Researcher: The target is an Acinetobacter protein of the "sensors of blue light using FAD" family: MKIQSSYFGLVVLQEDETLVETLHSLQNLILNFSHTNHITGVFYYANLSFYHCIEGESDVVERLLFALNKLNKLGSITHINTIDDLNESLYSEWSMRYVKKESVIFGFFKERNIFRFTPLCLSKKDQKKLVDVIATQFTIAKKKTYKRGYKVRNLIL

The starting nanobody, numbered sequentially along its chain, is: QVQLVESGGGLVQPGGSLRLSCAASGSTADEFYTGWYRQAPGKQRELVAHISSDDDTYYADSVKGRFTISRDNAKNTVYLQMNSLKPEDTAVYYCNEGSVSPADDDIDEIKLSESWGQGTQVTVSS

This is the structural model for those sequences.
């Protein structure tokens, strides 16, 4: 059964690793896993915090989550939502992205007088709203890029 | 490509202060992270502090309240102000810069790279 699962959490820095080394390890593990197992989704990072949306077969998604737990570079992982029997993937591939202060995603926090990307500090109601905002902004971005007449990674034709 | 040069190390007495500088040559437009790390002889390298391109800061517990990281974009320089220095702060201090670039199709996908400086010695001793 194909599913979409969403998580918030923290990026945990080891004393002997840089932020780049930590994010690169996460990126490499998930990219390698995703190519082999047809995982799509997005990992948004800022301020030692993350949002992760994972799409794929349910047993494969569980295996990825197990591999991430063993890597031990993520903490305070909080499940937000799962969509069962996913008919159409939102993402065409998996990617890691940065939450810029100019983004609509960061704007969600600014509207609440929060000036750091801190999804775990939001109420449960606002966490669910943020997931919807992220999904909507990705859909809008895909439509804009498609209208420019070129194929963009993470686009649906 | 970015090259990083640290400066400002030296010998100081306990309770003294130093300011380290990490000067970047080349473009820093892609930079999303600059960190200070330290390594004492026979020990593993450890994170001291970092600053994002959005000025979000982080400090290791061992330096909180004593060290301050800051950025001067006009000079392409990141500073580490070290106050109330202790003998256990003795180490070679390295700066590290992480860069991100978009994918070829104007999406904000992270493509990661990093650079290291050669280090500057800090010695805290009476």

Modeller: Every structure and binding outcome here is predicted, not measured.

Researcher: Does the D56N, I110F, S113N, E114V mutant show enhanced predicted affinity over the starting parent?

Modeller: Binder D56 forms salt bridges with target K101 and R116, I110 lies along target M96 to Y98, S113 grazes target V20, and E114 hydrogen-bonds to target T18. Predicted affinity is diminished. The mutant has no reliable pose to show why.

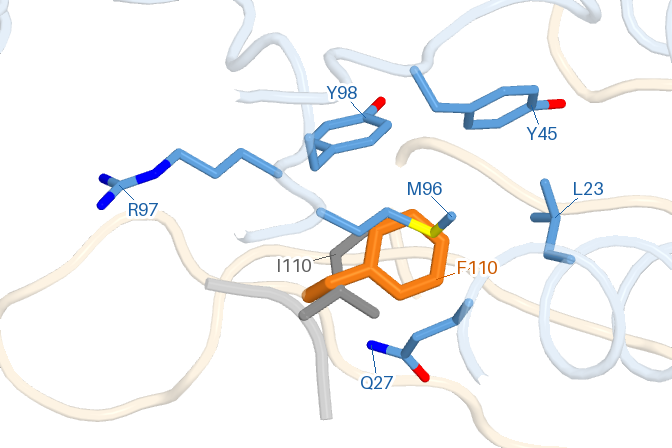
I110F near target Q27 and M96 to Y98, with the old side chain gray, the new orange and the target blue. These views use one predicted model apiece and draw its polar contacts as dashes; only those that persist from model to model count as bonds in the text.

Researcher: Is F32Y with D55G and D105E expected to enhance or reduce affinity?

Modeller: In CDR1, F32 rests against target V20, L23 and Y98. Binder D55 has no lasting contact, and D105 brushes target V152 and R153. Expect a large reduction. The placement is uncertain, but tyrosine's hydroxyl may suit that greasy patch poorly.

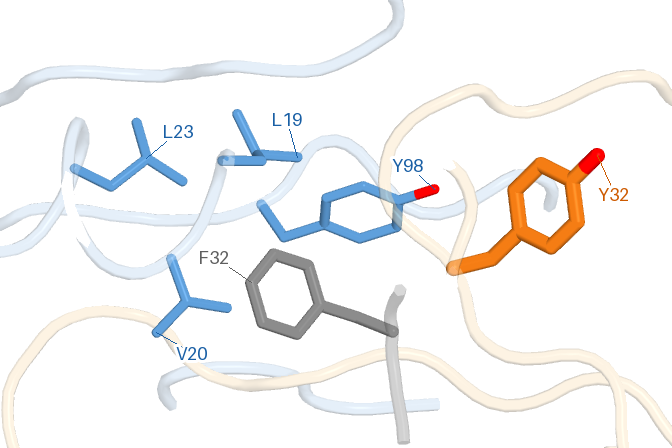
F32Y beside target V20, L23 and Y98.

Researcher: Do T57D and L112N strengthen the binder's hold?

Modeller: Binder T57 skims target R116, while L112 in CDR3 leans on the target helix at L23 and H24. Modelled binding gets much weaker, with no dependable pose. Polar asparagine plausibly sacrifices leucine's hydrophobic packing.

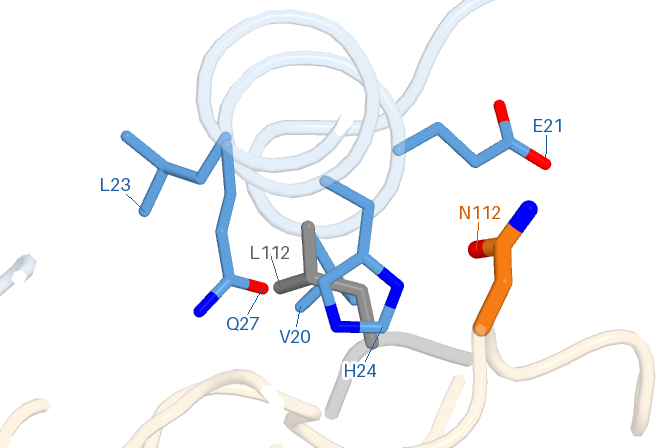
L112N beside target V20, L23 and H24.

Researcher: Can you tell me whether D56I with D105Y improves affinity?

Modeller: Binder D56 pairs with target K101 and R116, whereas D105 is peripheral. Predicted affinity drops sharply. The new contacts are unresolved, though lost charge pairing may contribute.

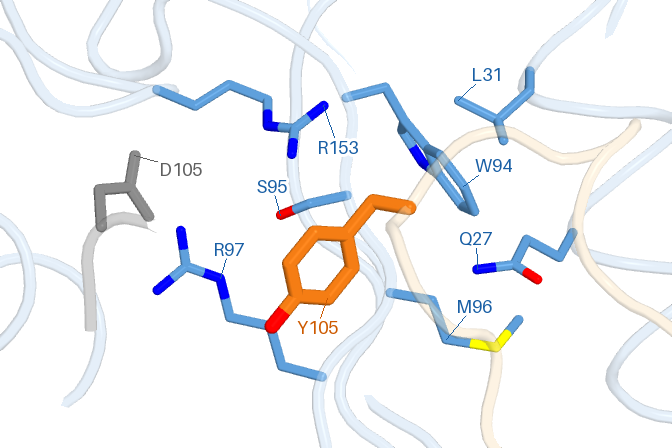
D105Y overlaid on the parent's pose, near target S95, R97 and R153.

Researcher: Does the D106P, L112G, E114N mutant show enhanced affinity?

Modeller: Binder D106 just reaches target R148, while L112 and E114 cover target V20, L23 and H24. Computed affinity is greatly diminished, and no pose is convincing. Glycine removes a packing side chain, and proline may distort the loop.

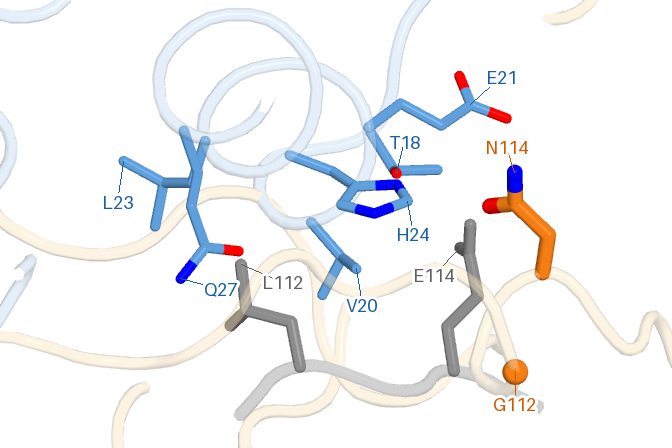
E114N and L112G overlaid on the parent's pose, near target T18, V20 and L23.

Researcher: Should Y33K, D54H and I110V enhance or reduce affinity?

Modeller: Binder Y33 touches target L19, D54 meets target K101, and I110 pairs backbones with target M96. They are expected to reduce it greatly. Without a trustworthy pose, I can only suspect that charged lysine is unwelcome beside that leucine.

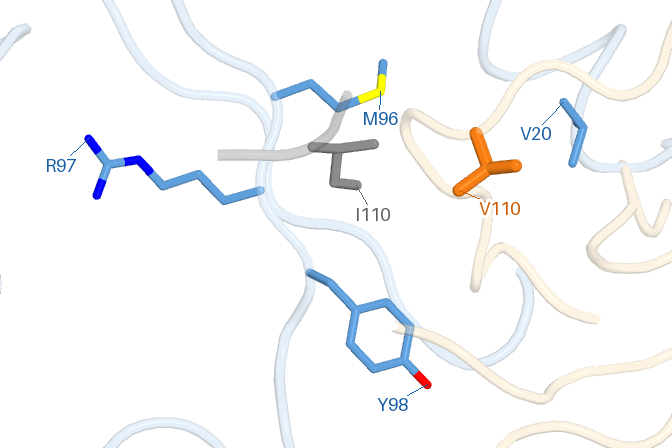
I110V overlaid on the parent's pose, near target M96 to Y98.

Researcher: Does F32Y with E109Y strengthen the hold?

Modeller: Binder F32 occupies its hydrophobic patch, and E109 touches target S95 near the like-charged E93. Predicted binding gets far weaker, with the placement unclear. Both F32Y mutants fare badly, which casts suspicion on the hydroxyl without isolating it.

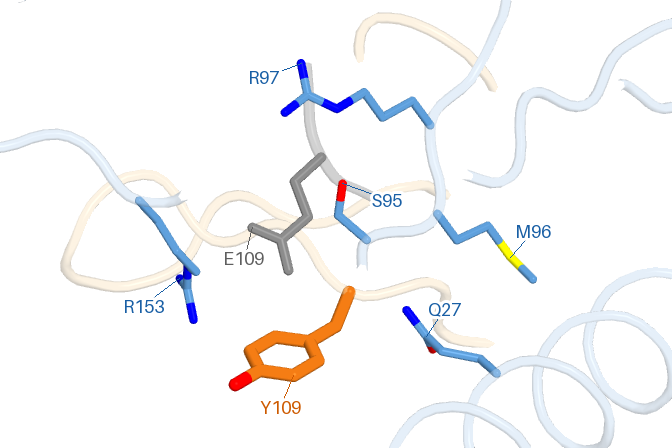
E109Y overlaid on the parent's pose, near target S95 and R97.

Researcher: Do T57R, D105G and L112F improve affinity?

Modeller: Binder T57 and D105 make only glancing contacts, while L112 sits against target L23 and H24. Modelled affinity drops, and no clear pose emerges. Phenylalanine stays hydrophobic but may fit the helix less well.

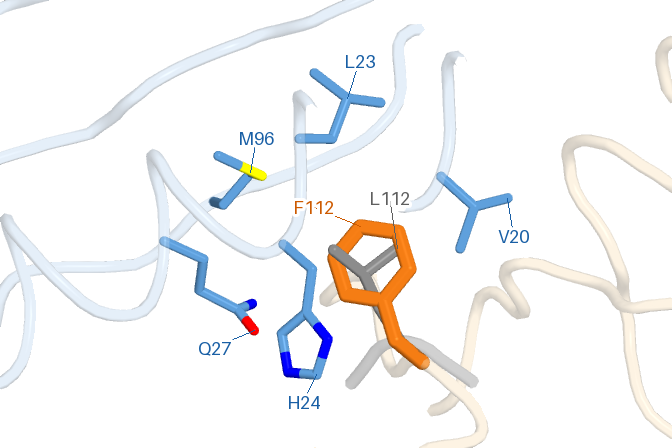
L112F beside target L23, H24 and Q27.

Researcher: Does the F32I, Y58H, I110Y mutant show enhanced affinity?

Modeller: All three binder positions provide packing: F32 against target V20, L23 and Y98, Y58 against target L48, and I110 against target M96 to Y98. Predicted affinity is much diminished. The pose is uncertain, but reshaping these contacts together may spoil the fit.

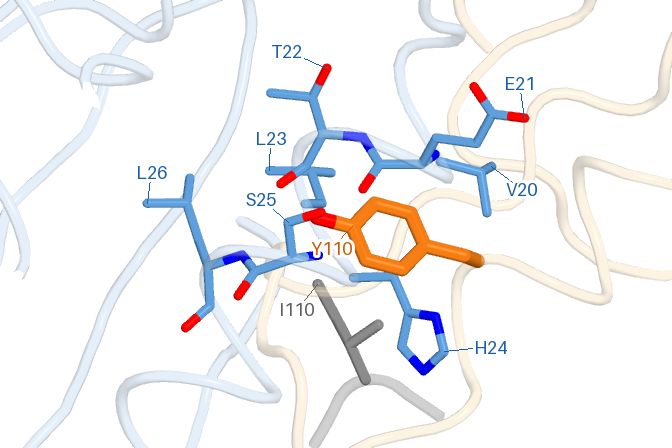
I110Y overlaid on the parent's pose, with target V20 to L26.

Researcher: Are A103T and D106I expected to be enhancing or reducing?

Modeller: Binder A103 and D106 only brush target R153 and R148, respectively. The pair is expected to be strongly reducing, with no credible pose. Such faint contacts don't explain it.

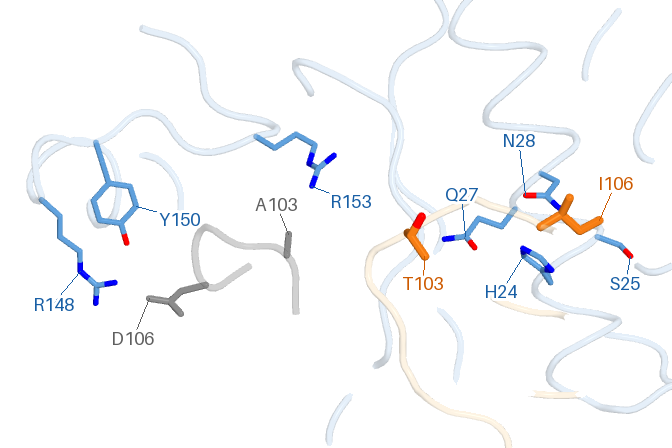
D106I and A103T overlaid on the parent's pose, near target R148 and R153.

Researcher: Do D56S, T57E, S101G and I110W strengthen the hold?

Modeller: The parent is still the starting design. Its D56 pairs with target K101 and R116, T57 grazes that arginine, S101 has no stable partner, and I110 follows the target strand at M96. Predicted binding strengthens greatly, making this the new parent.

Binder W110 spreads over target L23, Y45, M96 and R97 and hydrogen-bonds to Q27. Binder S56 hydrogen-bonds to target R116, E57 makes no lasting contact, and G101 skims target Y98. The pose shifts: binder D30 and E31 gain target Y98 and Y45, respectively, while F32 loses target L23 and Y98. The broad indole or glycine's flexibility may allow this reseating, but neither is isolated.

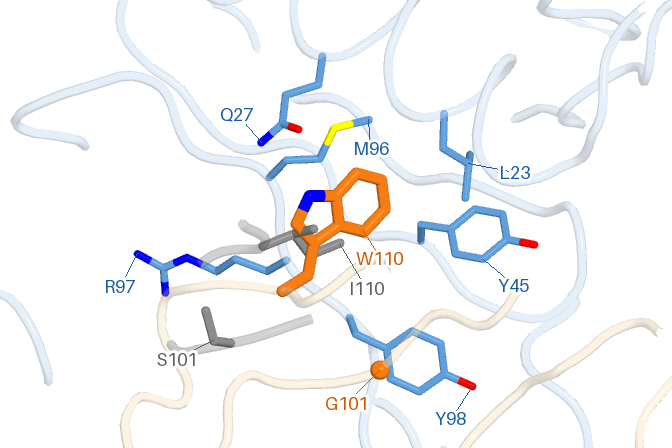
I110W and S101G with target L23, Q27, Y45 and Y98.

Researcher: Can you say whether Y33K, D108Y, L112Y and E114R improve affinity?

Modeller: Binder D108 now forms a salt bridge with target R97, while Y33, L112 and E114 line the target's T18 to H24 stretch. Computed affinity drops steeply, so the parent stays. No pose is reliable, but losing that bridge and disturbing the helix contacts could both hurt.

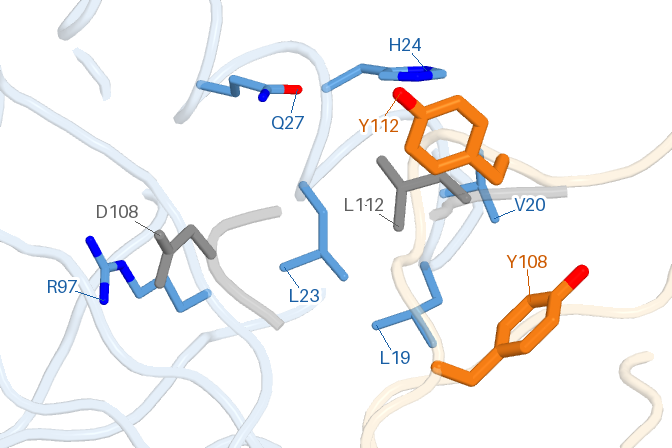
D108Y and L112Y overlaid on the parent's pose, near target L23, H24 and R97.

Researcher: Does the G98E, W110I mutant show enhanced affinity over the parent?

Modeller: Binder G98 hardly reaches target V20, and W110 spans the target's helix and strands. Predicted affinity is enhanced, and this becomes the parent.

Binder E98 hydrogen-bonds to target T18 and the backbone of L19 and V20, while I110 regains its backbone pairing with target M96. Glutamate may cap the start of the helix, or simply fill space that glycine leaves empty. Tryptophan is evidently dispensable in this setting.

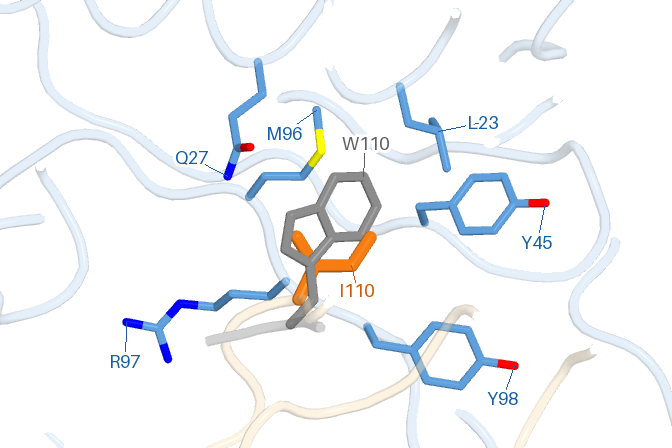
W110I beside target Y45, M96 and R97.

Researcher: Would E31A, Y33F, P102Y and E114R enhance or reduce affinity?

Modeller: Binder E31 hydrogen-bonds to target Y45, Y98 and the N47 backbone. Binder Y33 touches target L19, P102 rests on target Y98 and K100, and E114 bonds to target T18 near E21. A large reduction is expected, so the parent stands.

Binder A31 and F33 lose steady contact, Y102 keeps proline's partners, and R114 gains a salt bridge with target E21. The lost hydrogen bonds probably outweigh that bridge.

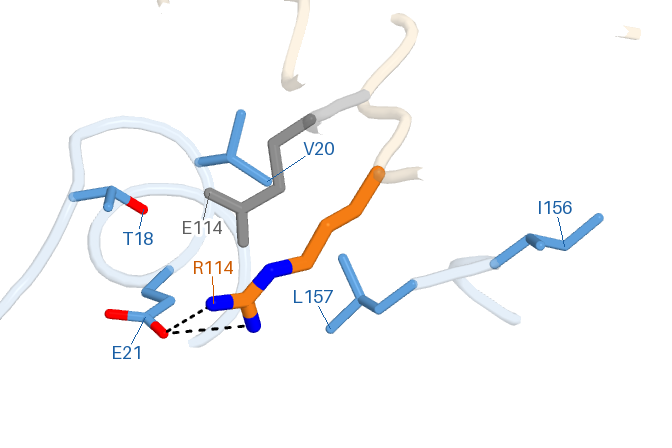
E114R beside target T18, V20 and E21.

Researcher: Do S56D, E98S and I107S strengthen the hold?

Modeller: Binder S56 bonds to target R116, E98 engages target T18 to V20, and I107 grazes target K100. Modelled binding strengthens, and these mutations are kept.

Binder D56 forms a salt bridge with target R116, S107 bonds through its backbone to target K100, and S98 nestles against target V20. The new bonds may offset glutamate's lost ones, and modest packing may be enough at binder position 98.

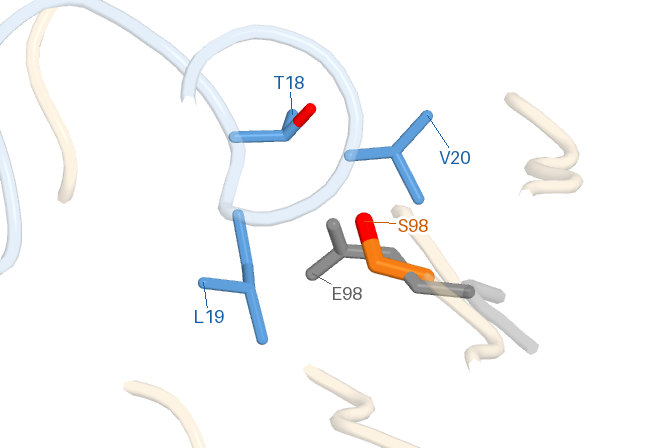
E98S beside target T18, L19 and V20.

Researcher: Which design is best overall?

Modeller: That mutant, predicted to bind far better than the start. Its net mutations are T57E, G98S, S101G and I107S: QVQLVESGGGLVQPGGSLRLSCAASGSTADEFYTGWYRQAPGKQRELVAHISSDDDEYYADSVKGRFTISRDNAKNTVYLQMNSLKPEDTAVYYCNESSVGPADDDSDEIKLSESWGQGTQVTVSS

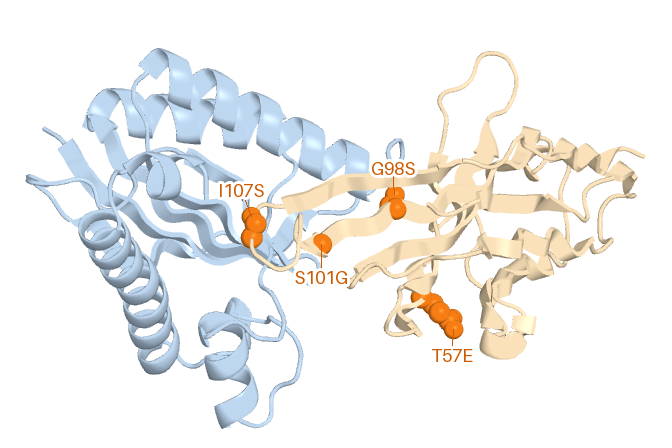
The final complex, with the target pale blue, the binder pale orange and side chains that differ from the start as orange spheres.

Researcher: What does this target want from a binder?

Modeller: The predictions favor aliphatic side chains at binder V100, I110 and L112, covering the target helix around L23 and the neighbouring strands. Aromatic binder Y33, Y37 and W116 cover target T18 and L19. Acids supply key polar contacts: binder E31 to target Y45 and Y98, D54 and D56 to target R116, D108 to target R97, and E114 to target T18. Small residues suit binder positions 98, 101 and 107.

The predictions disfavor mutants that replace binder F32, Y33, L112 or E114, strip E31's hydrogen bonds, or alter D105 or D106. Because the mutations always come in groups, each single-position preference remains an inference.